Researcher: The target is a phage ABA sandwich domain-containing protein from Acidobacteriota: MTAEIVTARLAERVMGWSVAPDRYLVGNRSWIPRWRFQPLERLEDAFRLLEKAQPEYYSMGAGADGAFSVQVRIRGCGGEARHESKPRAITLAIARALGLEVDE

The starting binder is a nanobody: QLQLVESGGGLVQAGGSMRLSCAASRNIDIYGMGWHRQAPGKQRELVAKILFRFTIYADSVKGRFTISRDNTKNTVYLQMNSLKVEDTAVYYCAAEDIDTFETYWGQGTQVTVSS

The predicted pose of the binder on its target:
């Protein structure tokens, strides 16, 4: 599953948005272009996902080399990731808790 | 509907400190709150954002600026320390709906850092 497809799945499953080829339908009669929501790249959007996912548990920490480790549990399903990019570590952990995979 | 009013700006010497305040007309519990700034001839840029319990800072202000919120006063603060001339800008308060990206802006407050 590509990063673009995983992002669309997270937009649908976590944010509750409708997904169209070039945009997300957010809220009542509102739109944003796909590029405006980039949780793998933008910390704001990763935190938006984390807040909306309402995890039972999460932890975040920096490792010895400055890489970030993130663990989450969402409705009994765990996910974890480690990455130099904090937004990517957060987003991958959430995706994995939801059973999604991101191609590299 | 949501109104935001900034205060606390003014003139300050380089190396000094200043605290900005943003008063909201309604409860802010449901919004991500932030500060942006716009220097003359430049695009508005994010300075700091507080998304509930998560904070985000622009690299240029990390370690010098601190955002905080007091929901009992419907107020957001920006503490600015070790001010530099390049921090000179109009500072805007913003409130963002986490679900829709709808954003409300204040009118801005001028911060001028003199050498």
């Amino acid at each position: 599953m590509t990063a673009e497809i995983v992002t669309a799945r997270l937009a649908e499953r976590v944010m509750g948005w409708s997904v169209a080829p070039d945009r997300y339908l957010v809220g009542n009669r509102s739109w944003i272009p796909r590029w405006r929501f980039q949780p793998l790249e933008r910390l704001e959007d990763a935190f938006r996902l984390l807040e909306k996912a309402q995890p039972e548990y999460y932890s975040m920490g920096a490792g010895a080399d400055g890489a970030f480790s993130v663990q989450v549990r969402i409705r009994g399903c765990g996910g974890e990731a480690r990455h130099e990019s904090k937004p990517r570590a957060i987003t991958l952990a959430i995706a994995r808790a939801l059973g999604l995979e991101v191609d590299e | 509907q949501l109104q935001l009013v900034e205060s606390g700006g003014g003139l300050v010497q380089a190396g000094g400190s200043m605290r900005l305040s943003c008063a909201a007309s309604r409860n802010i519990d449901i919004y991500g709150m932030g500060w942006h700034r716009q220097a003359p001839g430049k695009q508005r840029e994010l300075v700091a954002k507080i998304l509930f319990r998560f904070t985000i800072y622009a690299d240029s202000v990390k370690g010098r600026f601190t955002i905080s919120r007091d929901n009992t006063k419907n107020t957001v603060y920006l503490q600015m320390n070790s001010l530099k001339v390049e921090d000179t800008a109009v500072y805007y308060c913003a409130a963002e709906d986490i679900d829709t990206f709808e954003t409300y802006w204040g009118q801005g407050t001028q911060v001028t850092v003199s050498s």

Where do they meet?

Modeller: The binder's CDR2 lies along the target helix bearing Glu44, Phe47 and Glu51, while CDR3 reaches target Trp17, Val26, Arg48 and Lys52. Numbering is sequential along each chain, with no antibody scheme. These structures and binding effects, however plausible, are computed rather than measured.

Researcher: The first step is D29T, in CDR1, where Asp29 has no steady target contact. How does it alter recognition?

Modeller: Predicted recognition is essentially unchanged, so the start remains the incumbent, our best design so far. Threonine finds no lasting partner either.

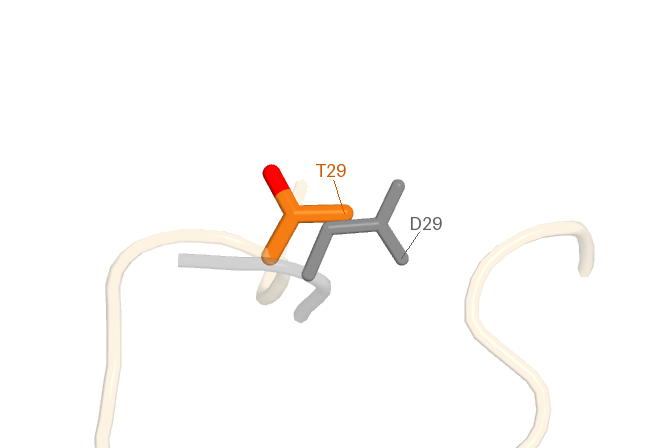
D29T, with the old side chain gray and the new orange; target residues, blue in other close-ups, are too distant to appear. Each close-up shows one of several predicted models, with close polar atoms joined by dashes; some don't hold up in repeat predictions, and the text doesn't count them.

Researcher: In CDR3, Thr100 rests against target Val26. Might T100V bind more poorly?

Modeller: Yes, poorer binding is expected. Valine still touches Val26, but binder Ile98 loses its backbone hydrogen bond to target Arg48. Threonine's hydroxyl may help shape the loop.

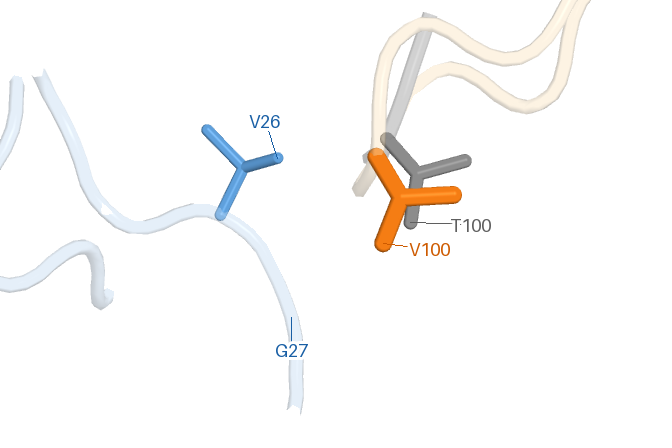
T100V beside target Val26 and Gly27.

Researcher: CDR3's Phe101 nestles among target Trp17, Ile32, Arg36 and Arg48. I only have budget for improved binding. Does F101Q qualify?

Modeller: It doesn't; predicted binding falls sharply. No reliable bound arrangement emerges, probably because polar glutamine cannot replace the ring's broad packing surface.

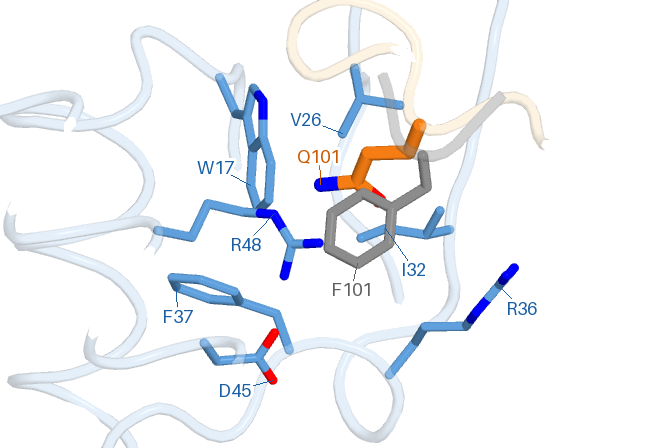
F101Q laid onto the incumbent's pose, among target Trp17, Ile32, Arg36 and Arg48.

Researcher: CDR2's Ile56 touches target Leu43, Glu44 and Phe47. Rate the substitution I56L.

Modeller: Neutral, by prediction, so isoleucine stays. Leucine keeps Glu44 and Phe47 but releases Leu43, suggesting that contact is dispensable.

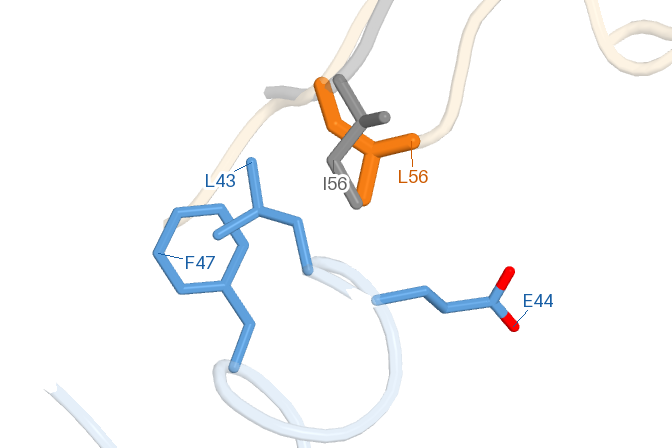
I56L beside target Leu43, Glu44 and Phe47.

Researcher: Back to binder Thr100, against target Val26. Any penalty from T100R?

Modeller: Yes, a large predicted penalty. The binder cannot be placed confidently; long, charged arginine presumably fits badly against that small nonpolar side chain.

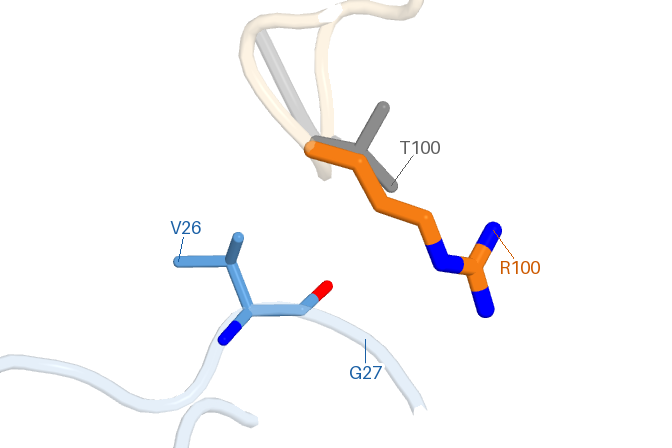
T100R near target Val26 and Gly27.

Researcher: CDR2's Phe54 lies against target Phe47, Leu50 and Tyr58. How does F54V alter recognition?

Modeller: Modelled recognition worsens. Valine reaches only Phe47, and binder Ile56 loses its packing too. The ring seems to seat this stretch on the hydrophobic patch.

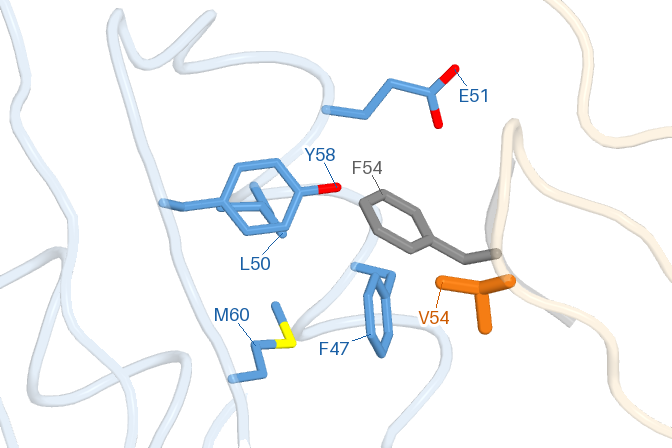
F54V with target Phe47, Leu50 and Tyr58.

Researcher: F101E replaces the ring touching target Trp17, Ile32, Arg36 and Arg48 with an acid. Might it bind more poorly?

Modeller: Yes, far poorer binding is expected, with no dependable docking. Any attraction to the arginines apparently cannot repay the lost aromatic packing.

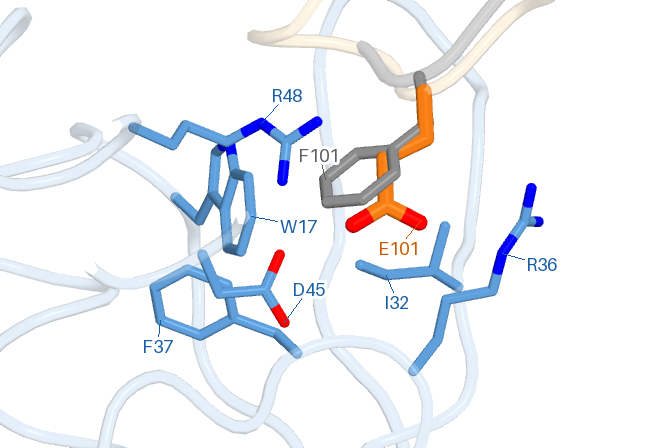
F101E laid onto the incumbent's pose, near target Trp17, Arg36, Asp45 and Arg48.

Researcher: CDR2's Arg53 forms a salt bridge with target Glu51 and a hydrogen bond to Tyr58. Does R53K earn a place in my budget?

Modeller: It doesn't; predicted binding is flat, and arginine stays. Lysine preserves the bridge and leans on Tyr58, so either positive side chain seems adequate.

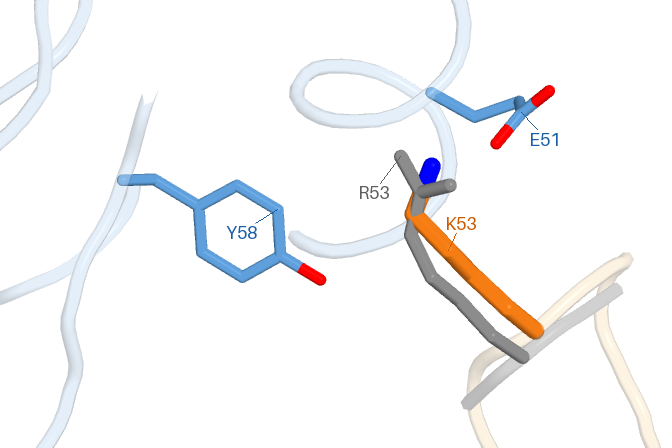
R53K beside target Glu51 and Tyr58.

Researcher: Rate F101W, enlarging the ring that sits among target Trp17, Ile32, Arg36 and Arg48.

Modeller: Most likely harmful, the predictions say. Tryptophan keeps those partners and adds target Phe37, so the contacts don't explain the decline. Its bulk may strain the fit.

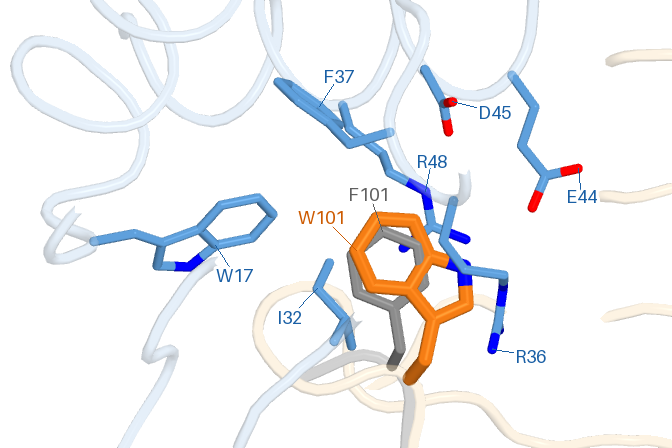
F101W among target Trp17, Ile32, Arg36, Phe37 and Arg48.

Researcher: CDR3's Asp99 has a backbone hydrogen bond to target Trp17 and a salt bridge with Lys52. Any penalty from D99R?

Modeller: Yes, a heavy one is predicted, and the complex becomes uncertain. Reversing the charge probably turns attraction to Lys52 into repulsion.

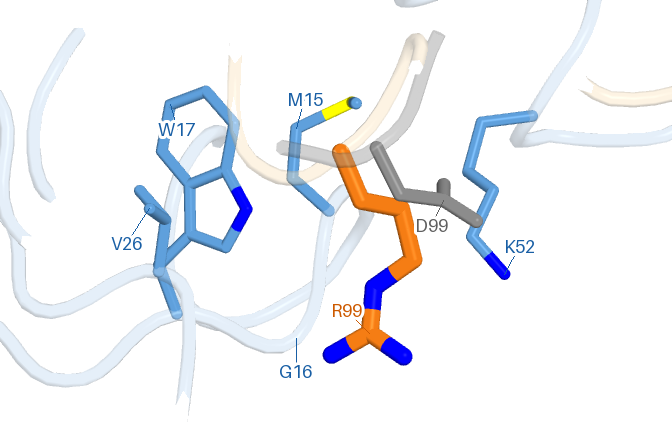
D99R near target Trp17 and Lys52.

Researcher: CDR2's Phe52 presses against target Glu51. How does F52G alter recognition?

Modeller: Predicted recognition improves, making this the incumbent. Glycine only grazes Glu51. Binder Leu51 shifts from target Glu44 to Arg48 and Glu51, while binder Lys49 loses its salt bridge to Glu44. Removing a bulky ring beside a charged residue, or freeing the backbone, may let the loop settle better.

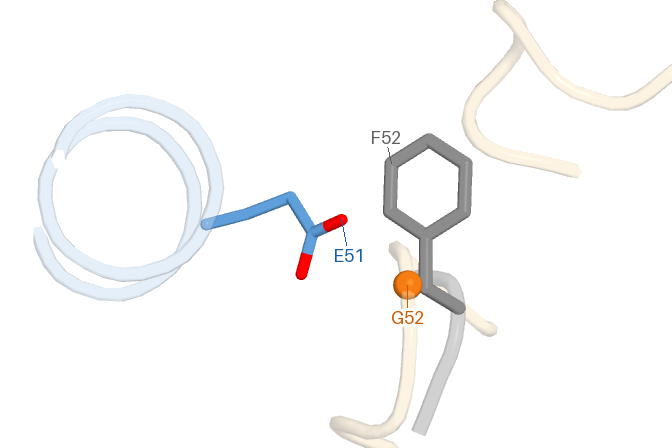
F52G beside target Glu51.

Researcher: On that background, D99F replaces the aspartate that engages target Trp17 and Lys52. Might binding be poorer?

Modeller: Yes, much poorer binding is expected, without a trustworthy bound position. Like arginine, phenylalanine is bulkier and cannot form a salt bridge with Lys52, suggesting a need for a small acid.

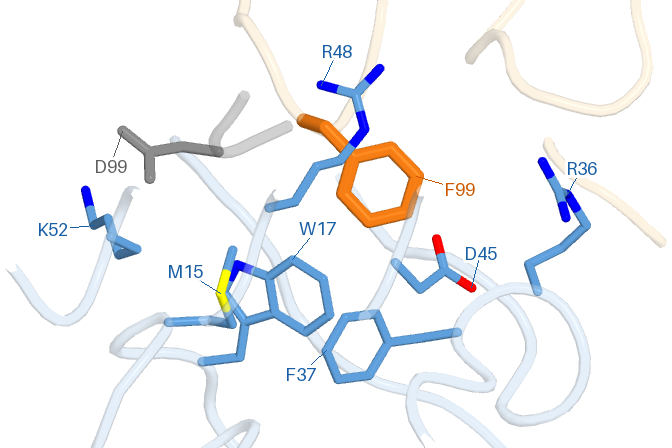
D99F near target Trp17, Arg48 and Lys52.

Researcher: The incumbent's Ile98, in CDR3, makes a backbone hydrogen bond to target Arg48. Does I98Y qualify for my budget?

Modeller: It doesn't; computed binding drops steeply. That bond survives, but binder Thr100 leaves target Val26, and binder Glu96 approaches the like-charged target Glu44. Binder Leu51 swaps Arg48 and Glu51 for Glu44, and Lys49 regains its bridge. The larger ring may displace both loops.

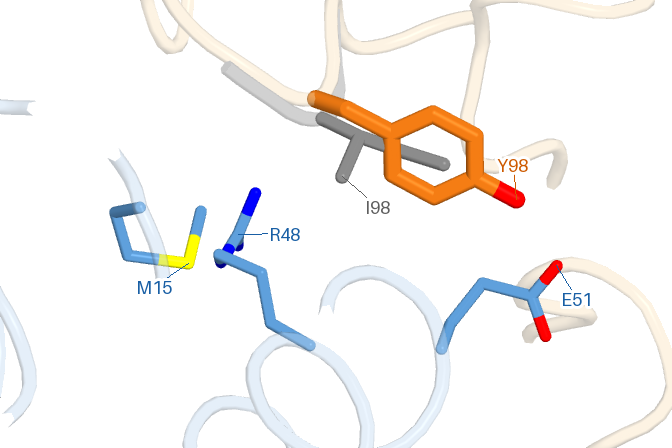
I98Y with target Met15, Arg48 and Glu51.

Researcher: CDR2's Leu51 touches target Arg48 and Glu51 in the incumbent. Rate L51I.

Modeller: Beneficial, by prediction; it joins F52G in the new incumbent. Isoleucine meets target Glu44, Phe47 and Glu51, and binder Lys49 recovers its bridge to Glu44. Branching nearer the backbone may suit this helix face, bringing hydrophobic Phe47 within reach.

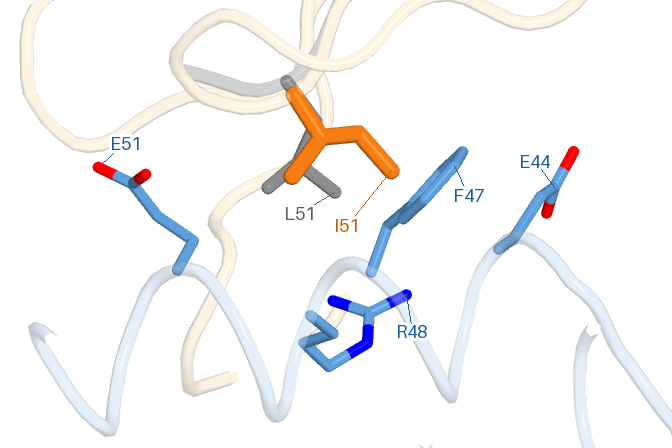
L51I against target Glu44, Phe47, Arg48 and Glu51.

Researcher: CDR3's Thr103 has no persistent target partner. Any penalty from T103E?

Modeller: None predicted, and no bonus either, so threonine stays. Glutamate also makes no steady contact, which probably explains the indifference.

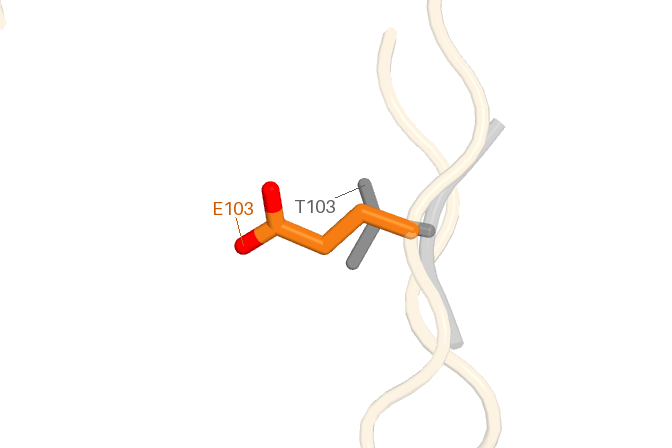
T103E, with no target residue close enough to draw.

Researcher: How does T100I, at the threonine resting on target Val26, alter recognition?

Modeller: Modelled recognition worsens greatly. Isoleucine still touches Val26, so contacts alone don't explain it. Valine, arginine and isoleucine all lack threonine's hydroxyl, and the larger two fare especially badly, suggesting that both hydroxyl and size matter.

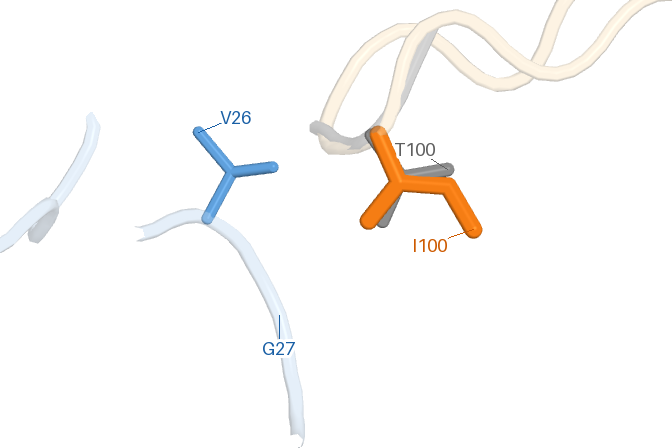
T100I beside target Val26 and Gly27.

Researcher: Which design ranks best overall?

Modeller: The one carrying F52G and L51I, predicted to bind far better than the start: QLQLVESGGGLVQAGGSMRLSCAASRNIDIYGMGWHRQAPGKQRELVAKIIGRFTIYADSVKGRFTISRDNTKNTVYLQMNSLKVEDTAVYYCAAEDIDTFETYWGQGTQVTVSS

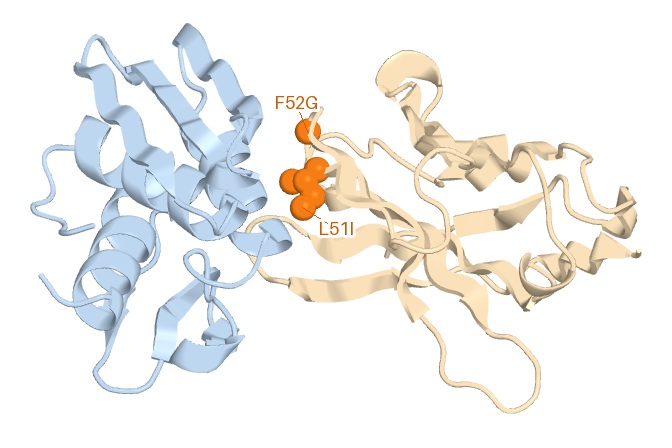
The final complex, target pale blue and binder pale orange, with the changes at binder positions 51 and 52 as orange spheres.

Researcher: What does this target want from a binder?

Modeller: The predictions favor two phenylalanine anchors: binder Phe54 on the patch around target Phe47, Leu50 and Tyr58, and binder Phe101 among target Trp17, Ile32, Arg36 and Arg48. In CDR3 they also favor acidic Asp99 facing target Lys52, small, hydroxyl-bearing Thr100 against target Val26, and isoleucine over tyrosine at 98. Binder Glu96 pairs with target Arg48, though no step tests it.

In CDR2 they prefer isoleucine at 51 and glycine at 52, while accepting arginine or lysine at 53 and isoleucine or leucine at 56. The substitutions outside the interface, at 29 and 103, make little difference. The predictions argue against shrinking 54, enlarging 98 or 100, replacing the acid at 99 with a bulky or positive residue, and making 101 polar or larger.